The target was flagellar modification protein B.

Target sequence: MPKKEKILLTIAARGGSKGVKNKNIRILYGKPLIAYTIMQAKKWGKADRVICSTDSFEIAQIAKKFGAEVPFLRPTALATDTSGKIDVLRHALKSAEQKYNETYSLVIDLDVTAPIRNISDIDGAYKMFIKNKPKSVFSVTACRKNPYFNMVEINHKGIAVLVKKPVSLIKRRQDAPAVYDMNASIYVYDREYLLDKKTKTAISDHSLVWVMDELSSVDIDSELDFQFIEFLILKKLVSL

Starting minibinder sequence: SARRRRLLRHLTPGDQRRLRILRRVAFAAPGVRGLFLALRAYRRYTRRMRRSDDPRIQRRRLAFFGLFFMILDAVVAAQ

Backbone model:
């Protein structure tokens, strides 16, 4: 019998935060922020496991209440301001495989602080991964600025230069290469790519993108962001 | 409205000009895109106010906040 491909879905949420205190469990429209992501994962329904990686006992208890498993507590060394996301996910994959005696062929990671996402986005990114077998699929939104045309950086001499130098001068935005913003919402990783110790980012020599609606780029960093998302929900412009 | 007029009394003429710009931005794009662009402009304008310890500036910021959300509400009602 060929091995059944299994799907691990991860939701990473550390206890510390810089902006809003206890951001991941702060109430948004009647539920803790993390709950929306867990509920989306459960509603998608195709993951063999939905797990939360956290160093916080309080976050773990809330995650379990909303239907995520917490098979381990994240080591403190992986819960710092400088901890790499890939290292967190690699740890989660290895720990889940050992705890459950299972092997997962891919990892889907959903970000807690970008809660505006449709089930069809999760499903679309997954199906793109299955169809094309890339090293990763990650979500993006349309970008208004272009590094080849109207985005500059300041060099060591204090002079503004284009972030990317085109082969020839680009005079119109439509003549520049297509560019996108990574919205940090959905990541799909091949198991072997994630386990490779050389892997540092979601971006590889064979990565694909799933384009999401521009509103999905709302990321929660401040009190204003909570109030804005609650406004959108109250006006029925988004459904969580 | 009476509530709107009360809030406006806390604003400088420069604040009121920027409020009019935010309104134009919010109405200029379709759907929720205008709301998102207006939020970005609002965040930029209020950055210095949010860092101030001056109670008068904080009263201005709160009035501006209330009027900003009244604009968002009006944009949604018009669509």

All structures and binding effects described here were predicted by computation, and none was measured.

## Variant 1: F69Y

F69Y, in helix 4 of the binder, was predicted to diminish binding relative to the starting design. Phe69 had nestled among the target's Leu224, Gln227, Phe228 and Phe231, whereas the tyrosine variant could not be placed reliably on the target. Tyrosine adds only a hydroxyl, which may have been hard to accommodate at the tip of the ring in this largely hydrophobic patch. The start remained the running best.

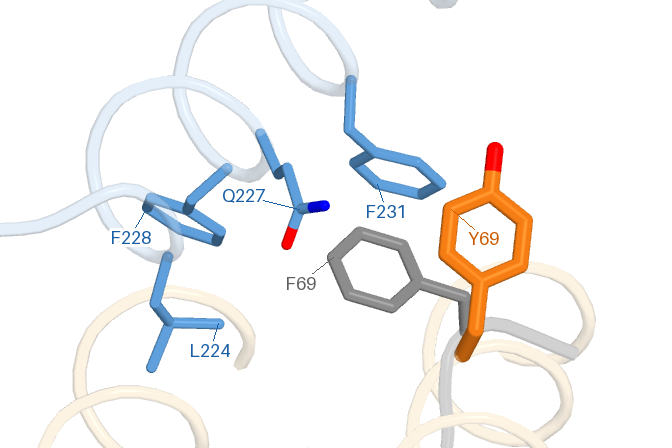
F69Y, with the old side chain in gray, the new one in orange, and target residues Leu224, Gln227, Phe228 and Phe231 in blue. Here and below, any dashes link polar atoms that lie close in one sampled model; a bond that most other predictions lack is treated as absent in the text.

## Variant 2: L39Y

With L39Y in helix 3, the modelled interface improved. Leu39 had rested against the target's Leu224 and Phe228. Tyr39 kept both contacts and added hydrogen bonds to the Asp225 side chain and the backbone of Leu224 and Asp225. Nearby, the binder's Phe36 reached target Glu214, while its Leu35 lost touch with Phe228. Tyrosine probably suited this spot because its ring could cover hydrophobic surface while its hydroxyl reached an acidic neighbor. L39Y was carried forward.

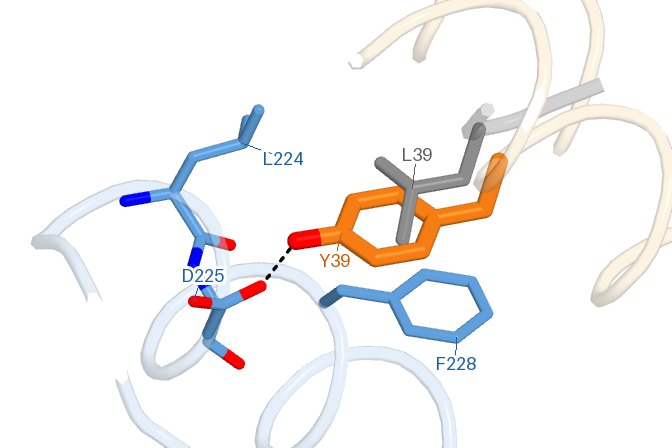
L39Y beside target residues Leu224, Asp225 and Phe228.

## Variant 3: Y39V

Y39V was expected to reduce affinity sharply. Val39 touched only the target's Phe228, giving up the tyrosine's hydrogen bonds and its packing against Leu224 and Asp225. Valine was presumably too short to span the site, and new contacts from the binder's Leu35 and Phe36 did not compensate.

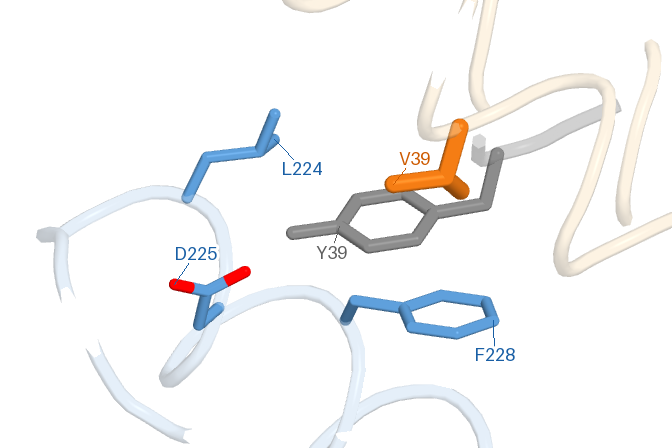
Y39V with the target's Leu224, Asp225 and Phe228.

## Variant 4: Y39P

The replacement Y39P was predicted to be strongly deleterious. No dependable model of the complex emerged. Proline cannot supply tyrosine's ring packing or hydroxyl, and because it lacks a backbone amide hydrogen, it may also have distorted helix 3. The running best kept Tyr39.

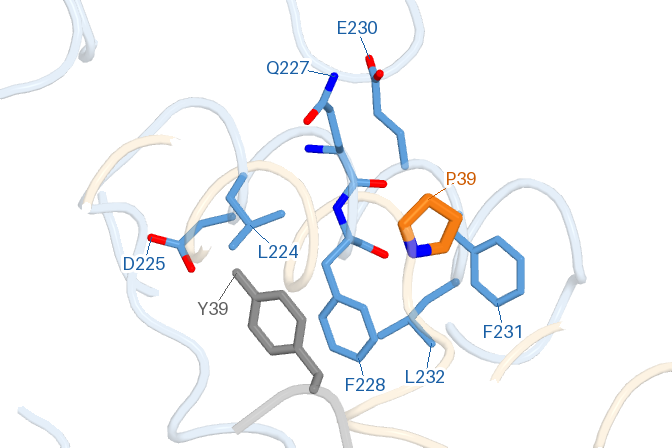
Y39P laid onto the earlier design's pose, near target residues including Leu224, Asp225 and Phe228.

## Variant 5: R61Y

R61Y, in helix 4, was predicted to boost binding. Arg61 had made no lasting contact with the target, and Tyr61 only grazed its Leu224. Elsewhere, the binder's Tyr39 gained packing against target Val218 but lost its hydrogen bond to the Asp225 backbone, and the binder's Arg43 and Phe69 gained contact with Leu224. The benefit may have come from this resettling, since the new ring's own contact explained little. The running best now carried L39Y+R61Y.

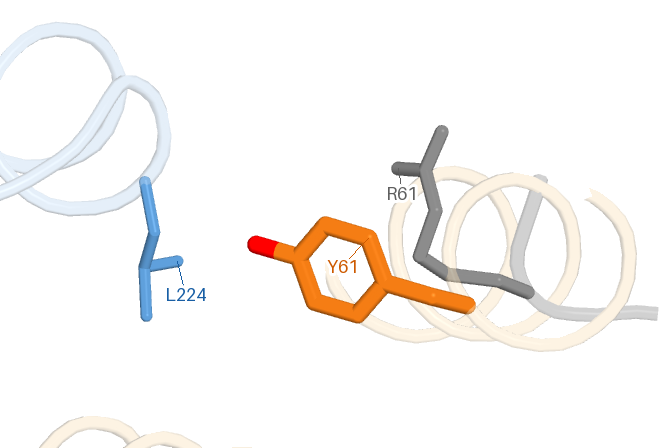
R61Y next to target residue Leu224.

## Variant 6: F65I

F65I left the modelled interface about as good as before. In helix 4, Phe65 had lain against the target's Leu224 and Gln227, while the smaller Ile65 merely brushed Gln227. A salt bridge appeared between the binder's Arg50 and target Asp221, possibly offsetting the lost packing. The replacement was not adopted here.

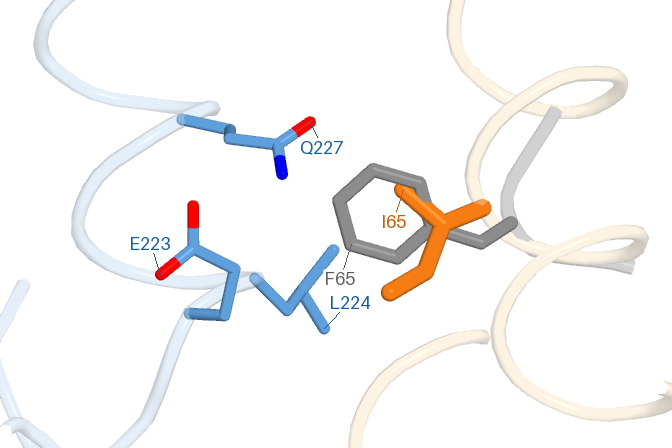
F65I with target residues Glu223, Leu224 and Gln227.

## Variant 7: V32F+R33E

With V32F+R33E, both in helix 3, the modelled interface deteriorated severely. Val32 had fitted against the target's Leu215, Leu232 and Leu237, and Arg33 had formed a salt bridge with its Glu214. The variant had no trustworthy bound arrangement. Phenylalanine could have crowded the leucines, and glutamate could have been repelled by Glu214, but the two effects could not be separated.

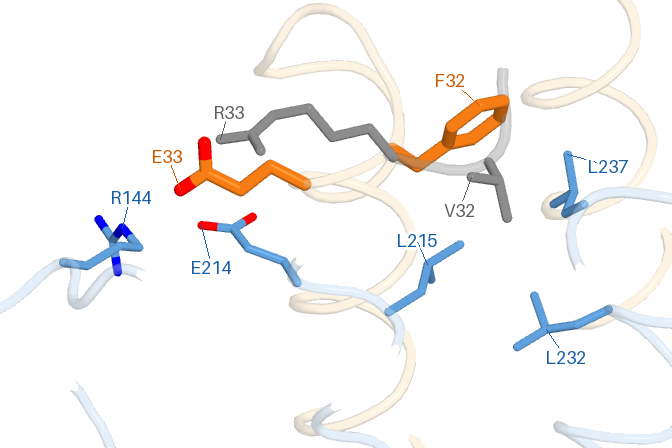
V32F+R33E among target residues Arg144, Glu214, Leu215, Leu232 and Leu237.

## Variant 8: V32Y+V76Y

V32Y+V76Y was predicted to diminish binding greatly. Tyr32 kept target Leu215 and hydrogen-bonded to Asp213, but lost Leu232 and Leu237. In helix 4, Val76 had contacted the target's Phe231 and Lys235; Tyr76 traded Phe231 for Leu237 and bonded to the Lys235 backbone. One or both rings were perhaps too large for the places the valines had filled. New hydrogen bonds do not necessarily repay lost hydrophobic packing, since exposed polar groups already bond well to water. Both valines stayed.

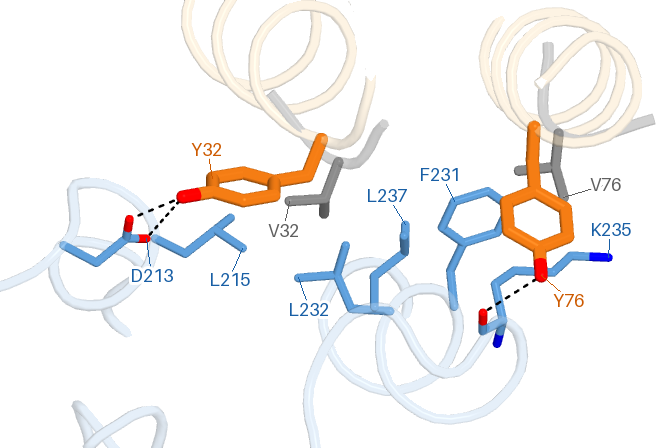
V32Y+V76Y with the target's Asp213, Leu215, Phe231, Leu232, Lys235 and Leu237.

## Variant 9: R43K+F65Q

The pair R43K+F65Q was expected to reduce affinity. In helix 3, Arg43 had leaned on the target's Leu224 and Asp225, formed a salt bridge with Asp225 and donated a hydrogen bond to the Asp219 backbone. Lys43 preserved the salt bridge but not the backbone bond, consistent with arginine's branched head serving more partners at once. Gln65 stayed against Leu224 and hydrogen-bonded to target Gln227, putting a polar group where a ring had been. Either replacement could have been responsible, and neither was kept.

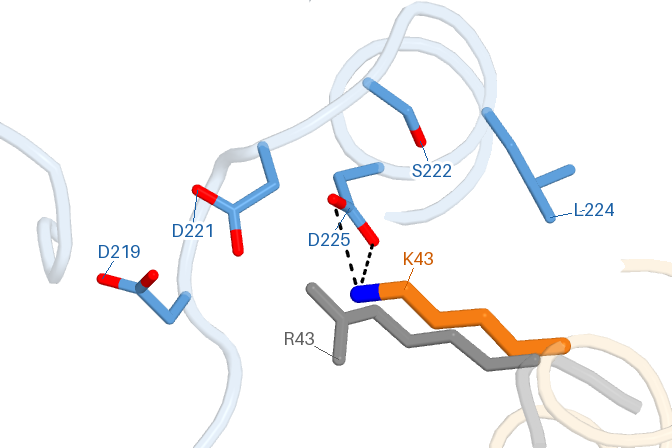
R43K near target residues Asp219, Asp221, Ser222, Leu224 and Asp225.

## Variant 10: R43E

A large drop in predicted binding followed R43E. Glu43 still touched the target's Leu224, but the salt bridge to Asp225 and the bond to the Asp219 backbone were gone, and the binder's Tyr39 slipped off Val218. The reversal placed a negative charge beside an acidic stretch of the target, so repulsion probably added to the cost of the missing bonds.

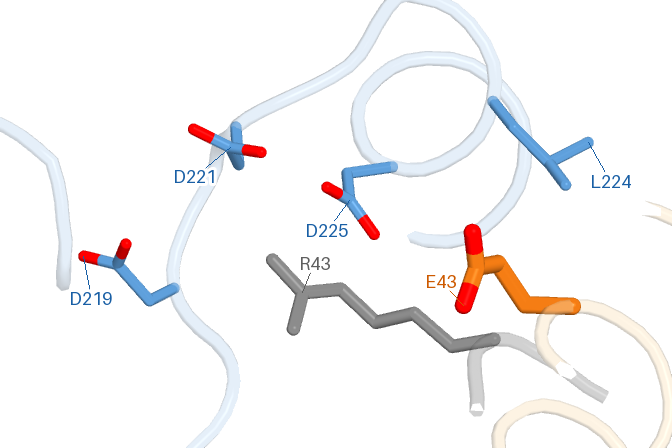
R43E beside the target's Asp219, Asp221, Leu224 and Asp225.

## Variant 11: Y42A

Y42A, in helix 3, was predicted to be neutral. Tyr42 had contacted target Leu224, whereas Ala42 had no consistent partner. The binder's Arg40 and Arg50 formed salt bridges with the target's Glu214 and Asp221, respectively, while Tyr39 lost Val218. The ring at position 42 seemed dispensable, perhaps because several other binder residues also covered Leu224. The running best was unchanged.

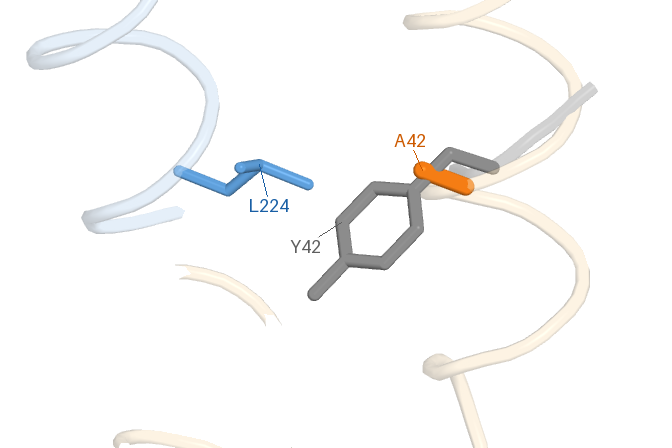
Y42A alongside target residue Leu224.

## Variant 12: Y39I+R50F

Y39I+R50F was expected to reduce affinity substantially. In the running best, Tyr39 had spanned the target's Val218, Leu224, Asp225 and Phe228, and Arg50, farther along helix 3, had touched Ser222. The variant's position on the target was too uncertain for new contacts to be read. Isoleucine cannot hydrogen-bond to Asp225, and the result resembled that of Y39V, although R50F may have contributed too.

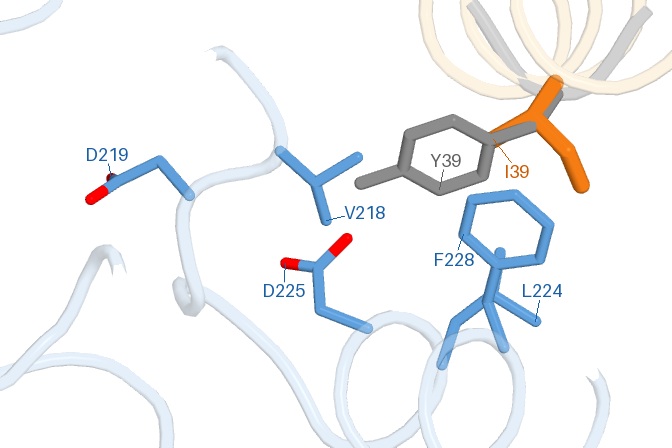
Y39I with target residues Val218, Asp219, Leu224, Asp225 and Phe228.

## Variant 13: R33N

Predicted binding held about level with R33N. Arg33's salt bridge to target Glu214 disappeared, and Asn33 found no stable contact in its place. The binder's Arg50 gained packing against target Leu224, while its Arg40 came near the like-charged target Arg144. The bridge apparently contributed little, which suggested that its loss alone did not explain the V32F+R33E result. Arg33 was retained.

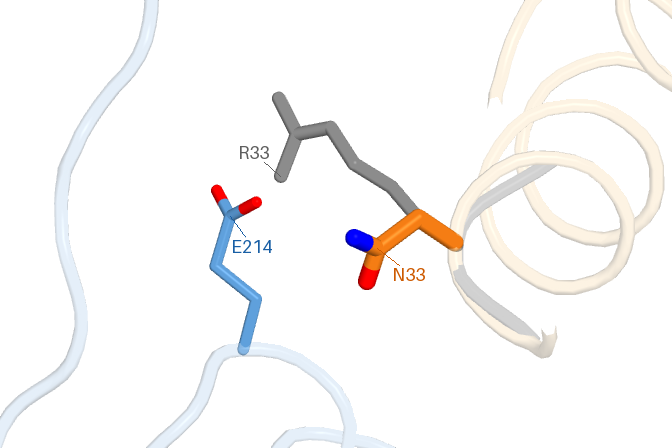
R33N opposite the target's Glu214.

## Variant 14: Y42A+F65I

Y42A+F65I was expected to enhance affinity, although each replacement had been neutral alone. Ala42 only skimmed target Leu224, and Ile65 sat against Glu223 and Leu224, where Phe65 had met Leu224 and Gln227. The binder's Tyr61 now hydrogen-bonded to target Ser222 and lay against Glu223, and its Arg50 formed a salt bridge with Asp221.

That bridge had also appeared with each single replacement, so it was unlikely to be the whole explanation. Removing both bulky rings may have let helices 3 and 4 settle more closely around this part of the target. Both replacements joined the running best.

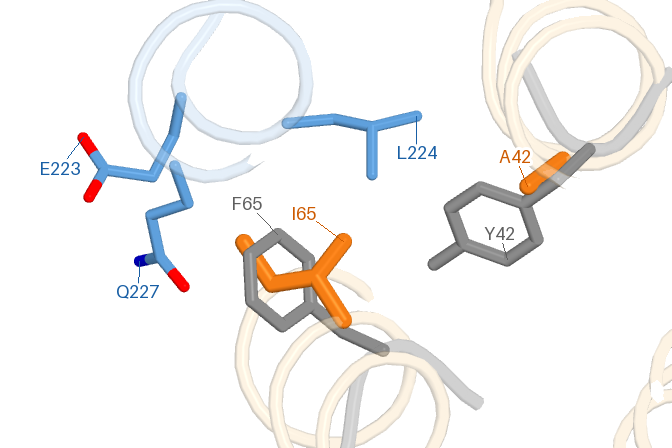
Y42A+F65I with target residues Glu223, Leu224 and Gln227.

## Variant 15: R23S+Y61R

R23S+Y61R made no appreciable difference to predicted binding. Position 23, in helix 2, had no persistent target contact as either arginine or serine. Restoring Arg61 removed the tyrosine's contacts with the target's Ser222, Glu223 and Leu224 backbone, and the binder's Ile65 lost Glu223. The contacts did not explain why this was tolerated when R61Y had earlier helped. The running best kept Arg23 and Tyr61.

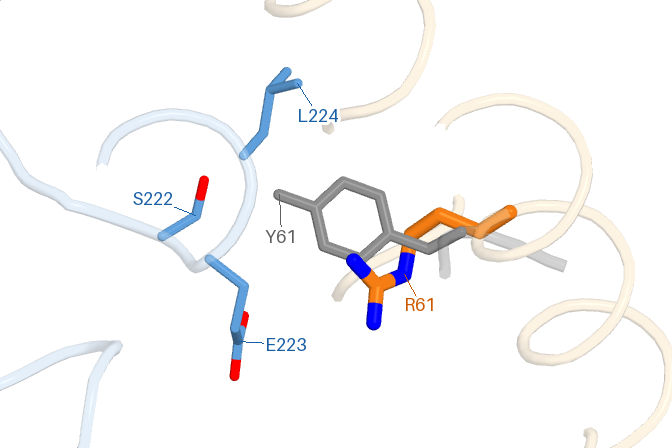
Y61R near the target's Ser222, Glu223 and Leu224.

## Variant 16: Y39T+F69M

The modelled interface deteriorated with Y39T+F69M. Thr39 reached only target Phe228, its hydroxyl presumably too close to the backbone to replace tyrosine's bond to Asp225. Met69 held the target's Gln227 and Phe228 but lost Leu224 and Phe231, and the binder's Arg43 no longer bonded to the Asp219 backbone. Earlier variants made position 39 a likely cause, though its share was not isolated.

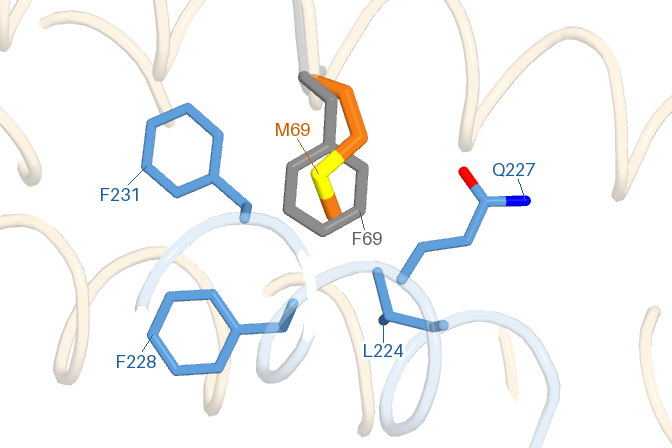
F69M among target residues Leu224, Gln227, Phe228 and Phe231.

## Variant 17: F68L

F68L, in helix 4, was predicted to be neutral. Phe68 had pressed against target Leu224, which Leu68 scarcely reached. The binder also lost Arg43's bond to the target's Asp219 backbone and Leu72's contact with Phe228. These losses apparently cost little, suggesting a peripheral role for the ring, and the running best stood.

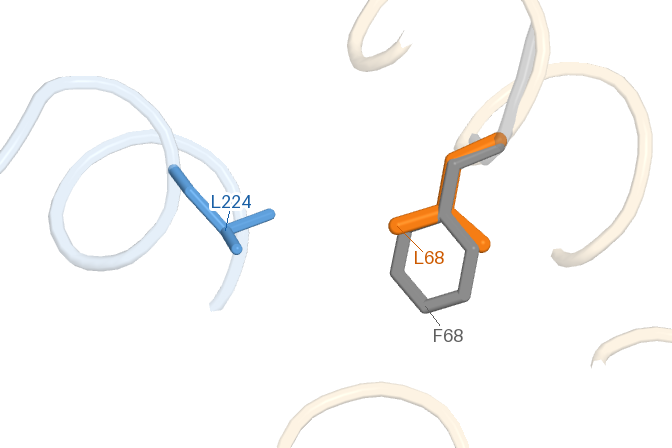
F68L beside target residue Leu224.

## Variant 18: F69H

F69H was expected to leave affinity roughly unchanged. Of the phenylalanine's target partners, Leu224, Gln227, Phe228 and Phe231, His69 kept only Phe231, and the binder's Arg33 drew near the positive target Arg144. The contacts did not account for this tolerance. Since histidine is polar but compact, the earlier trouble with tyrosine may have reflected length more than polarity. Phe69 was retained.

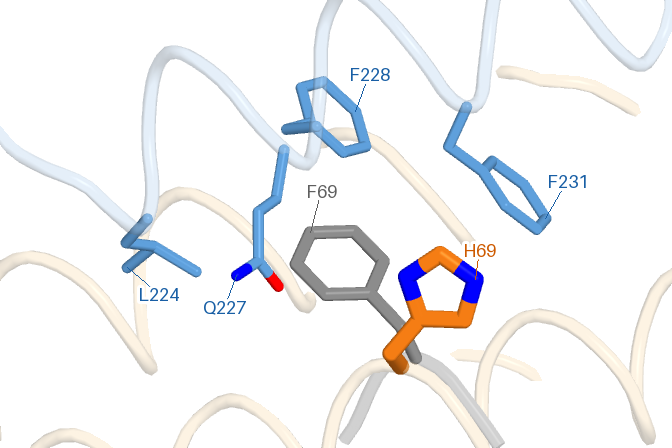
F69H with the target's Leu224, Gln227, Phe228 and Phe231.

## The overall best

The best design carried L39Y+Y42A+R61Y+F65I. It was predicted to bind far better than the start, and its interface was modelled with confidence.

Its sequence: SARRRRLLRHLTPGDQRRLRILRRVAFAAPGVRGLFLAYRAARRYTRRMRRSDDPRIQRRYLAFIGLFFMILDAVVAAQ

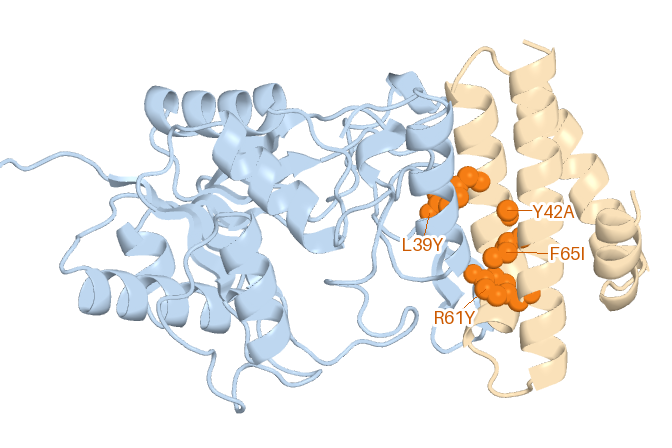
The whole final complex, with the target in pale blue, the binder in pale orange and the side chains that differ from the start as orange spheres.

The predictions favored a binder whose helices 3 and 4 covered the target's hydrophobic Leu224, Phe228 and Phe231 while supplying partners for the acidic residues beside them. The clearest preferences were at binder positions 39 and 43: a tyrosine long enough to pack against Phe228 and hydrogen-bond to Asp225, and a positive side chain, arginine in the best design, to pair with that same aspartate.

Around these, the favored binder placed a small hydrophobic Val32 against the target's Leu215 and Leu237, and Phe36 against Val218. Its Phe69, Leu72 and Val76 covered the target's phenylalanines, with histidine tolerated at 69, and its Asp73 paired with target Lys235, although positions 36, 72 and 73 were never varied. Smaller side chains at 42 and 65 were predicted to be beneficial only together. Tyr61 helped when introduced but later appeared dispensable, and Arg33 and Phe68 each accepted a replacement.

The predictions argued against valine or proline at binder position 39, and less directly against isoleucine or threonine there. They also disfavored a negative charge at 43, tyrosine at 69, and a bulky aromatic at 32 combined with either Glu33 or Tyr76.